The target is acetyl-CoA carboxylase from Paucilactobacillus, possibly just one domain of it: MIETVKQASELIIERLDKAFKPKLHHRYQLMVVDNVYDQTYNFFLDIWHQHNRRRSIPLHSVVTYELQFLEQVINQITANTNLTIVYINFHQQRWPLSQRIIYGRTLDVNKQRKS

The starting antibody Fv, numbered sequentially along its heavy (H:) and light (L:) chains, is: VH: QVKLVESGGGVVQPGRSLRLSCEASGFLVSDNNIHWVRQAPGKGLEWVAVIKSDGGNKYYADSVKGRFTISRDNSKNTVFMQMDSLRAEDTAVYYCHRPRSSPRSPRDYWGQGTLVTVSS VL: DIQMTQSPSTLSASVGDRVTITCRASQFVLNFVAWYQQKPGKAPKLLIYKASNLESGVPSRFSGSGSETHFTLTISSLQPDDVATYYCQETFGPPFTFGQGTKVEIK

Structure prediction before any mutation:
């Protein structure tokens, strides 16, 4: 009925494990996108091969649109992976539990390099 | 029944003001993001503004920033758009829109629109 | 701001034809794209959300695909009821920009 922190984190970890196969000359990161339009937090696995364009594989969309819920999901995921996590569209919001500022970036930087 | 009803459109001269209303029924505006989208006669859709459910955050298209103000009255279950310093290019049908946002807004709903005509 | 470039502007096809409309974003929008249908004098109607998810009540002949910057709306077998103007919209972040629209007509 309502997705729990455990259910969300386990699903993301499961899908990450299925998609993440460390390979030579590949770079990987977990990307979390705040989508204010549909009020979701969206998880992607980003993959680069050498100098090719980034590929972003969707893992899960968290529909519980509460920053404290997201922080708990992130904490569970980081207990199970050392991947870098990048935050998109969070606009320097502050994590409710840890009180750390969420430093993010935009995808515009990658687009500019392509042109 | 989910329903959005716009009102407040009309004919005004450039430089004047209008206030549009979007009255919701079947859901609470305080639980939902509510958007304004406009369409000039014979033209395409243009996103104008949103007021977020959290009660504080508002975003505007550059074409209206500084002139239009979106607001909300929860006791009337109504979203407003105050339009100041109106220009001819603001002539359009103005739609109130509640996008799909599962689980809070499991379906996409639009009002029927209200016409604003800005002419001298 | 993100620009959404939609093509073609007008499309004329026969009943039963496969129709494809494209939309390109000026920046990466991941899968945050919606498609709308609008008939004259009516409000738009959502067809597809998050690039490929069919909205409830929309006929299965409609489908969406794409990611990152290139997106398509496909009508597998054009019907007379599908005569309308179609819009893509990026739903990645405000401002939530629409494409210019594609008017679909029957030959």

Every structure and outcome here is a computed prediction, and none comes from an experiment.

What happens with L:Lys50→Pro, at a CDR-L2 lysine that forms a salt bridge with the target's Asp38? The calculation strongly disfavors this candidate and finds no reliable binding pose. Proline removes the positive charge and constrains the backbone, and either could be responsible.

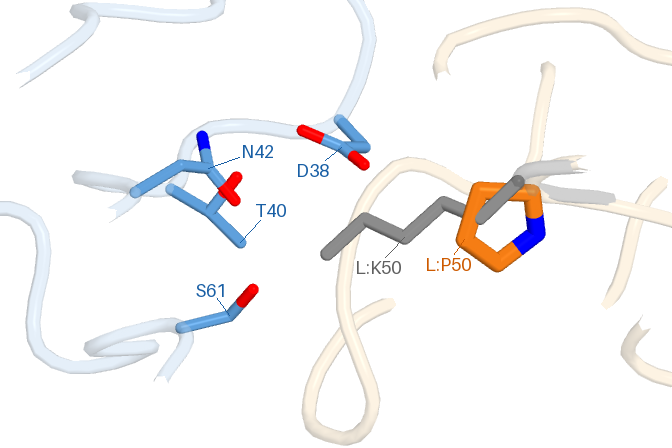
L:Lys50→Pro, overlaid on the earlier pose near Asp38, Thr40, Asn42 and Ser61, with the old side chain gray, the new one orange and target residues blue. In every panel, a dashed line is a polar contact in that particular model; some don't hold up in repeat predictions, and the text doesn't count them.

How does L:Lys50→Ser fare together with L:Phe92→Tyr? Besides the lysine's salt bridge, this involves a CDR-L3 ring that rests against the target's Ile88 and Leu107, while its backbone hydrogen-bonds to Asn89. Predicted affinity decreases sharply, and the pose is uncertain. Serine cannot pair charges with Asp38, and tyrosine brings a hydroxyl to a hydrophobic patch, but their effects cannot be separated.

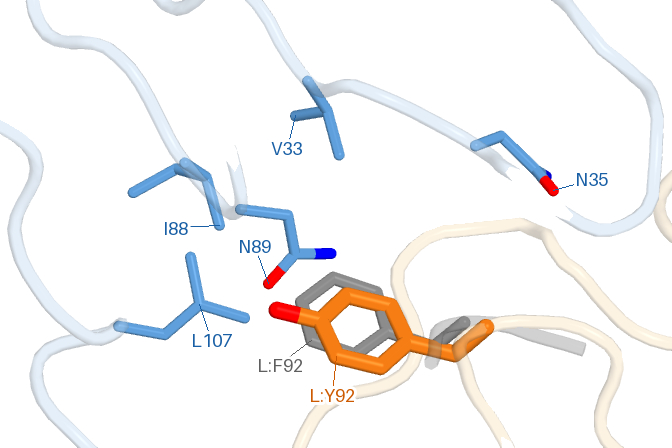
L:Phe92→Tyr with the target's Ile88, Asn89 and Leu107.

What does H:Lys52→Arg do in CDR-H2, where the lysine lies against the target's Val36? Predicted affinity stays about level, so the starting design remains the current lead. Arginine keeps the Val36 contact, forms a salt bridge with Asp34, and both touches and hydrogen-bonds to Tyr65. Meanwhile L:Lys50 loses its bridge to Asp38, so gain and loss may cancel.

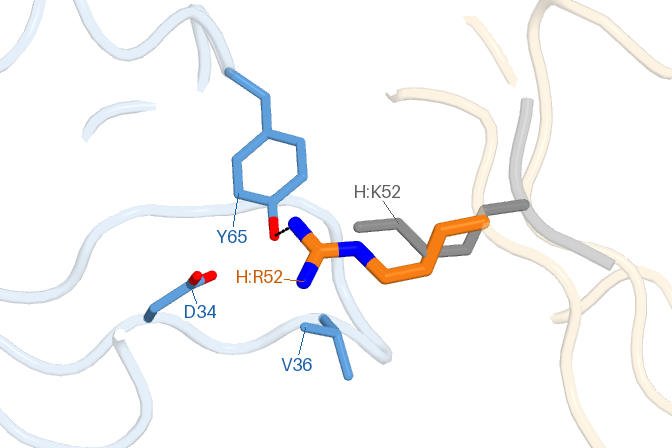
H:Lys52→Arg with the target's Asp34, Val36 and Tyr65.

What follows from exchanging two aromatic rings, L:Phe32→Tyr and L:Phe96→Trp? The first, in CDR-L1, sits against the target's Asn35, Asn42 and Phe44, and the second, in CDR-L3, against Val36 and Tyr37. The pair is heavily disfavored by the calculation, with no dependable pose. Both side chains grow, so crowding at either site is plausible.

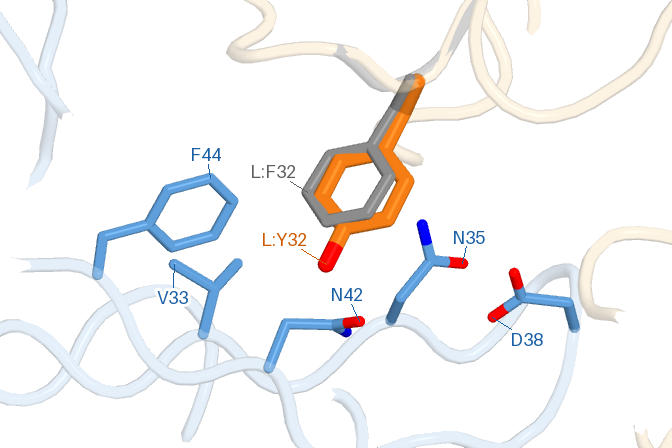
L:Phe32→Tyr, overlaid on the earlier pose near the target's Asn35, Asn42 and Phe44.

How does the model respond to H:Asn33→Gln with L:Lys50→Phe? The CDR-H1 asparagine hydrogen-bonds to the backbone of the target's Val36 and touches Gln39, while the lysine pairs with Asp38. Predicted affinity falls steeply, and no convincing pose emerges. Glutamine may overreach the backbone partner, and phenylalanine offers Asp38 no charge, though neither is tested alone.

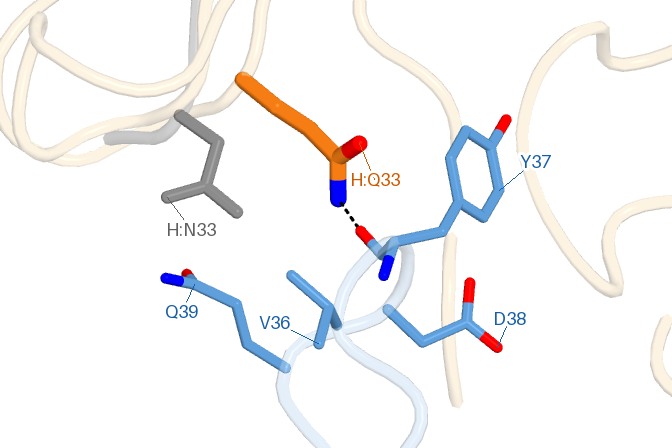
H:Asn33→Gln beside the target's Val36 through Gln39.

And what of L:Phe32→Tyr by itself, at the ring touching the target's Asn35, Asn42 and Phe44? The calculation strongly disfavors it, again without a trustworthy pose. One added hydroxyl is enough, perhaps because it lacks room or would be buried without a partner. This could account for the earlier paired result, leaving the effect of L:Phe96→Trp unknown.

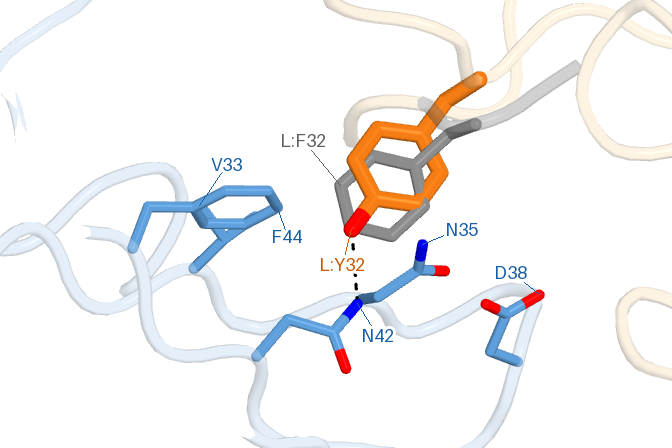
L:Phe32→Tyr with the target's Asn35, Asn42 and Phe44.

What comes of L:Gly93→Asp, at a CDR-L3 position with no consistent target contact? Predicted affinity increases, and this candidate becomes the current lead. The aspartate settles against the target's Asn89. A short polar side chain probably suits this polar loop, extending the interface without giving up an existing side-chain contact.

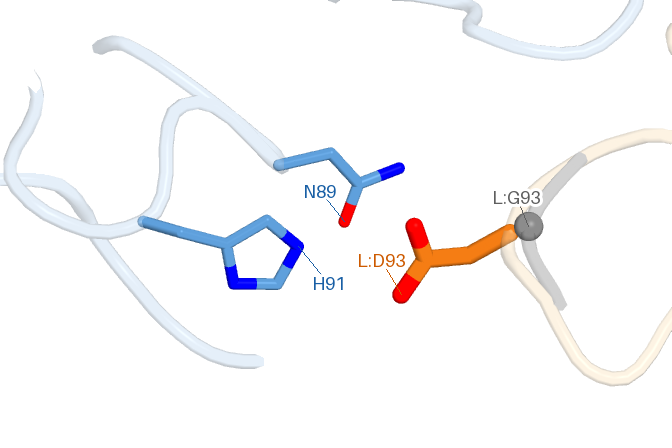
L:Gly93→Asp with the target's Asn89 and His91.

With that aspartate carried forward, what is the effect of L:Phe96→Gly, which removes a ring resting on the target's Tyr37? It is disfavored by the calculation. The glycine backbone hydrogen-bonds to Tyr37, but L:Tyr36 and L:Gln89 lose their hydrogen bonds to that residue, and H:Tyr59 leaves the target's Val36. The ring seems to hold Tyr37 where its other partners can reach it.

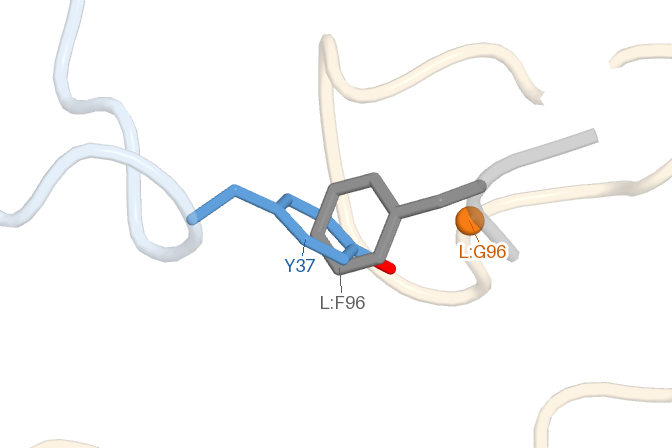
L:Phe96→Gly with the target's Tyr37.

How about H:Ser101→Leu in CDR-H3, where serine touches the target's Asp38 and hydrogen-bonds to its backbone? The calculation shows no clear preference, and the current lead stands. Leucine lies against Gln39 instead, apparently trading a polar contact for packing of similar worth.

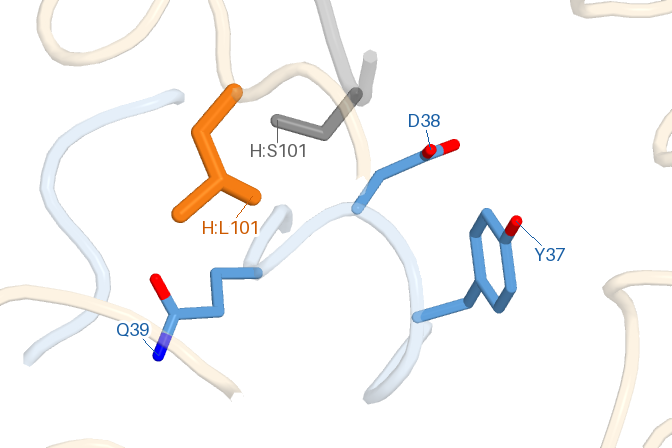
H:Ser101→Leu with the target's Tyr37, Asp38 and Gln39.

Where do H:Tyr59→Glu and L:Phe96→Pro take the design? The CDR-H2 tyrosine contacts the target's Val36, and the phenylalanine contacts Tyr37. Predicted affinity drops by a wide margin. Glutamate finds no lasting partner, while proline still touches Tyr37. L:Asn31 gains contact with the target's Phe44, but H:Lys52 leaves Val36, and the hydrogen bonds from L:Tyr36 to Tyr37 and from L:Phe92 to Asn89 disappear. Losing both rings may loosen the hold on the Val36–Tyr37 loop, though their shares are unknown.

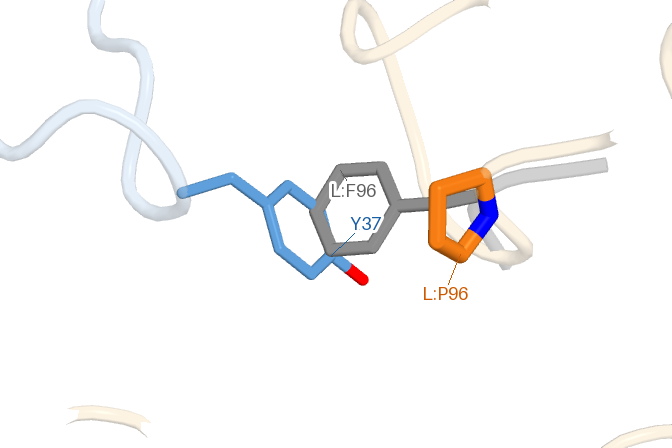
L:Phe96→Pro with the target's Tyr37.

What results from L:Asn31→Ile with L:Lys50→Thr? In the current lead, the CDR-L1 asparagine only grazes the target's Phe44, and the lysine just brushes Asp38, Thr40, Asn42 and Ser61. This candidate is disfavored by the calculation. Isoleucine packs against Phe44, threonine has no stable contact, and the binder shifts. H:Asn33 moves its hydrogen bond from the backbone of Val36 to that of Tyr37, while H:Lys52 gains contacts with the Val36 backbone and Gln39. L:Phe32 loses Asn42, and L:Tyr36 loses its bond to Tyr37. The long, charged lysine may help position the binder even without a firm salt bridge, but this pair cannot establish that.

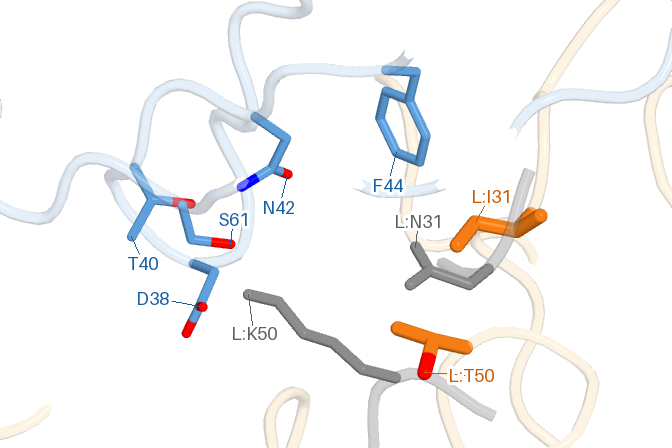
L:Lys50→Thr and L:Asn31→Ile with the target's Asp38, Thr40, Asn42, Phe44 and Ser61.

What does the calculation make of L:Thr91→Leu? This CDR-L3 threonine lies against the target's Tyr37, and its backbone hydrogen-bonds to Asn35. A large decrease in predicted affinity follows, with no credible pose. Leucine may be too bulky beside Tyr37, displacing the backbone that makes the bond.

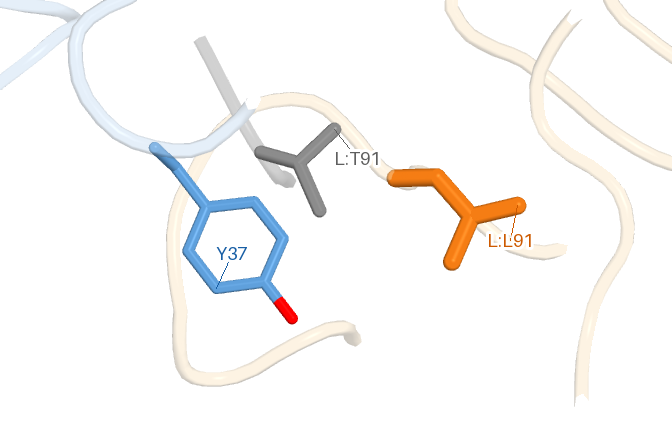
L:Thr91→Leu with the target's Tyr37.

How does L:Phe96→His compare, putting a different ring against the target's Tyr37? It is strongly disfavored by the calculation. Histidine keeps that contact, and L:Leu30, L:Asn31 and L:Lys50 gain contacts with the target's Val33, Phe44 and Thr40, respectively. However, H:Tyr59 loses Val36, L:Phe92 loses its hydrogen bond to Asn89, and L:Asp93 no longer touches Asn89. Taken with glycine and proline, this suggests that phenylalanine's size and nonpolar face matter more than merely touching Tyr37.

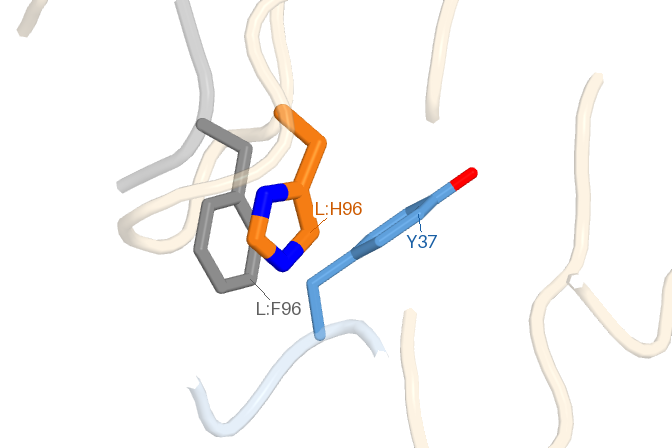
L:Phe96→His with the target's Tyr37.

What happens when H:Tyr59→Gly accompanies L:Phe28→Arg? The tyrosine rests on the target's Val36, and the CDR-L1 phenylalanine on Arg54 and Gln112. The calculation favors this candidate, and both replacements pass into the current lead. Glycine makes no regular contact, while arginine forms a salt bridge with Asp46 and lies against Leu107 and Arg54, despite the latter's like charge. H:Ser101, L:Asn31 and L:Glu68 also pick up contacts with the target's Tyr37, Phe44 and Arg55, respectively. The salt bridge is a plausible contributor, but neither replacement can be credited separately.

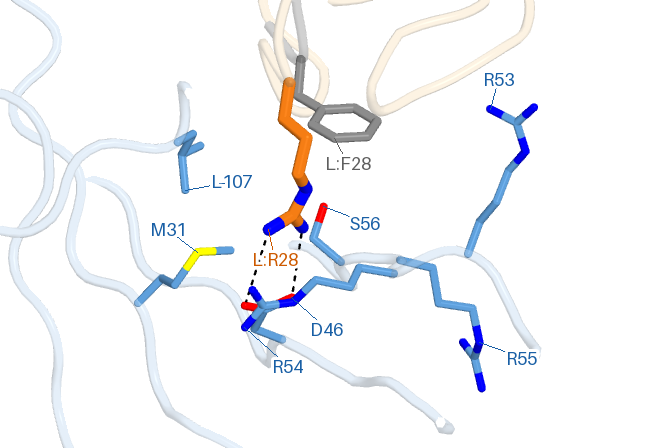
L:Phe28→Arg with the target's Asp46, Arg54 and Leu107.

What is the effect of H:Pro103→Gly, at a CDR-H3 proline with no sustained target contact? Predicted affinity increases, making this the current lead. Glycine itself scarcely reaches the target's Val63, but its neighbors rearrange. H:Ser102 forms backbone hydrogen bonds with Asp38, and H:Ser101 gives up Tyr37 and hydrogen-bonds to Gln39. Removing proline's constraint probably lets the loop fit the target more closely.

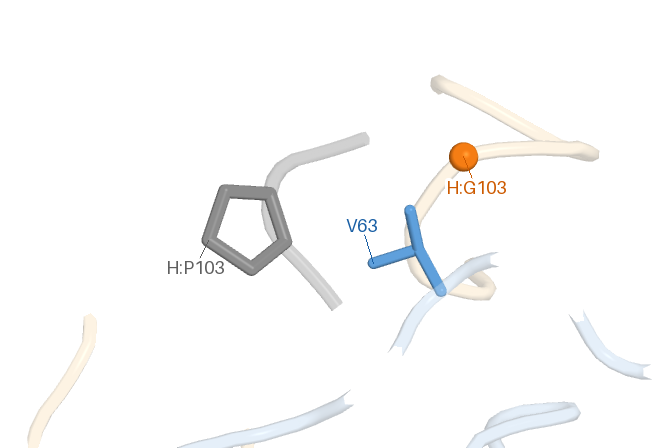
H:Pro103→Gly near the target's Val63, with the earlier binder overlaid on the new pose.

The best design overall carries L:Gly93→Asp, H:Tyr59→Gly, L:Phe28→Arg and H:Pro103→Gly. Its predicted affinity is far above that of the start, and its interface is modelled with confidence.

Its sequence is: VH: QVKLVESGGGVVQPGRSLRLSCEASGFLVSDNNIHWVRQAPGKGLEWVAVIKSDGGNKGYADSVKGRFTISRDNSKNTVFMQMDSLRAEDTAVYYCHRPRSSGRSPRDYWGQGTLVTVSS VL: DIQMTQSPSTLSASVGDRVTITCRASQRVLNFVAWYQQKPGKAPKLLIYKASNLESGVPSRFSGSGSETHFTLTISSLQPDDVATYYCQETFDPPFTFGQGTKVEIK

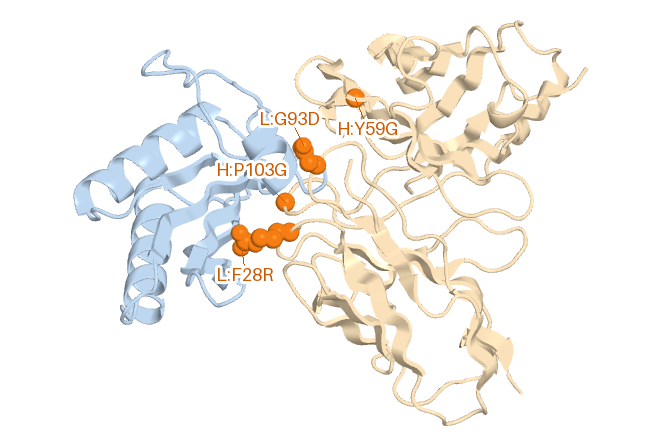
The final complex, with the target pale blue, the binder pale orange and side chains that differ from the start as orange spheres.

For this target, the predictions favor a close fit around its Val36–Gln39 segment. The target's Tyr37 is enclosed by H:His35, H:Pro99, L:Thr91 and L:Phe96, with hydrogen bonds from L:Tyr36 and L:Gln89. That site prefers phenylalanine at L:96 and the compact threonine at L:91. Polar partners line the rest of the segment: H:Asn33 at the Val36 backbone, H:Ser101 and H:Ser53 at Gln39, and H:Ser102 and L:Lys50 at Asp38. Nonpolar side chains cover the neighboring surface, with L:Leu30 and L:Phe32 on the target's Phe44 and L:Phe92 on Ile88 and Leu107.

Around this core, the calculation favors aspartate at L:93, beside the target's Asn89 and His91, and flexible glycine at H:103. Arginine at L:28, facing the target's Asp46, is favored together with glycine at H:59. Arginine at H:52 and leucine at H:101 are tolerated without gain. The predictions argue against a hydroxyl on L:Phe32, leucine at L:91, and a smaller or more polar residue at L:96. They also argue for keeping L:Lys50, since every candidate that replaces it is disfavored, although only proline is tested alone.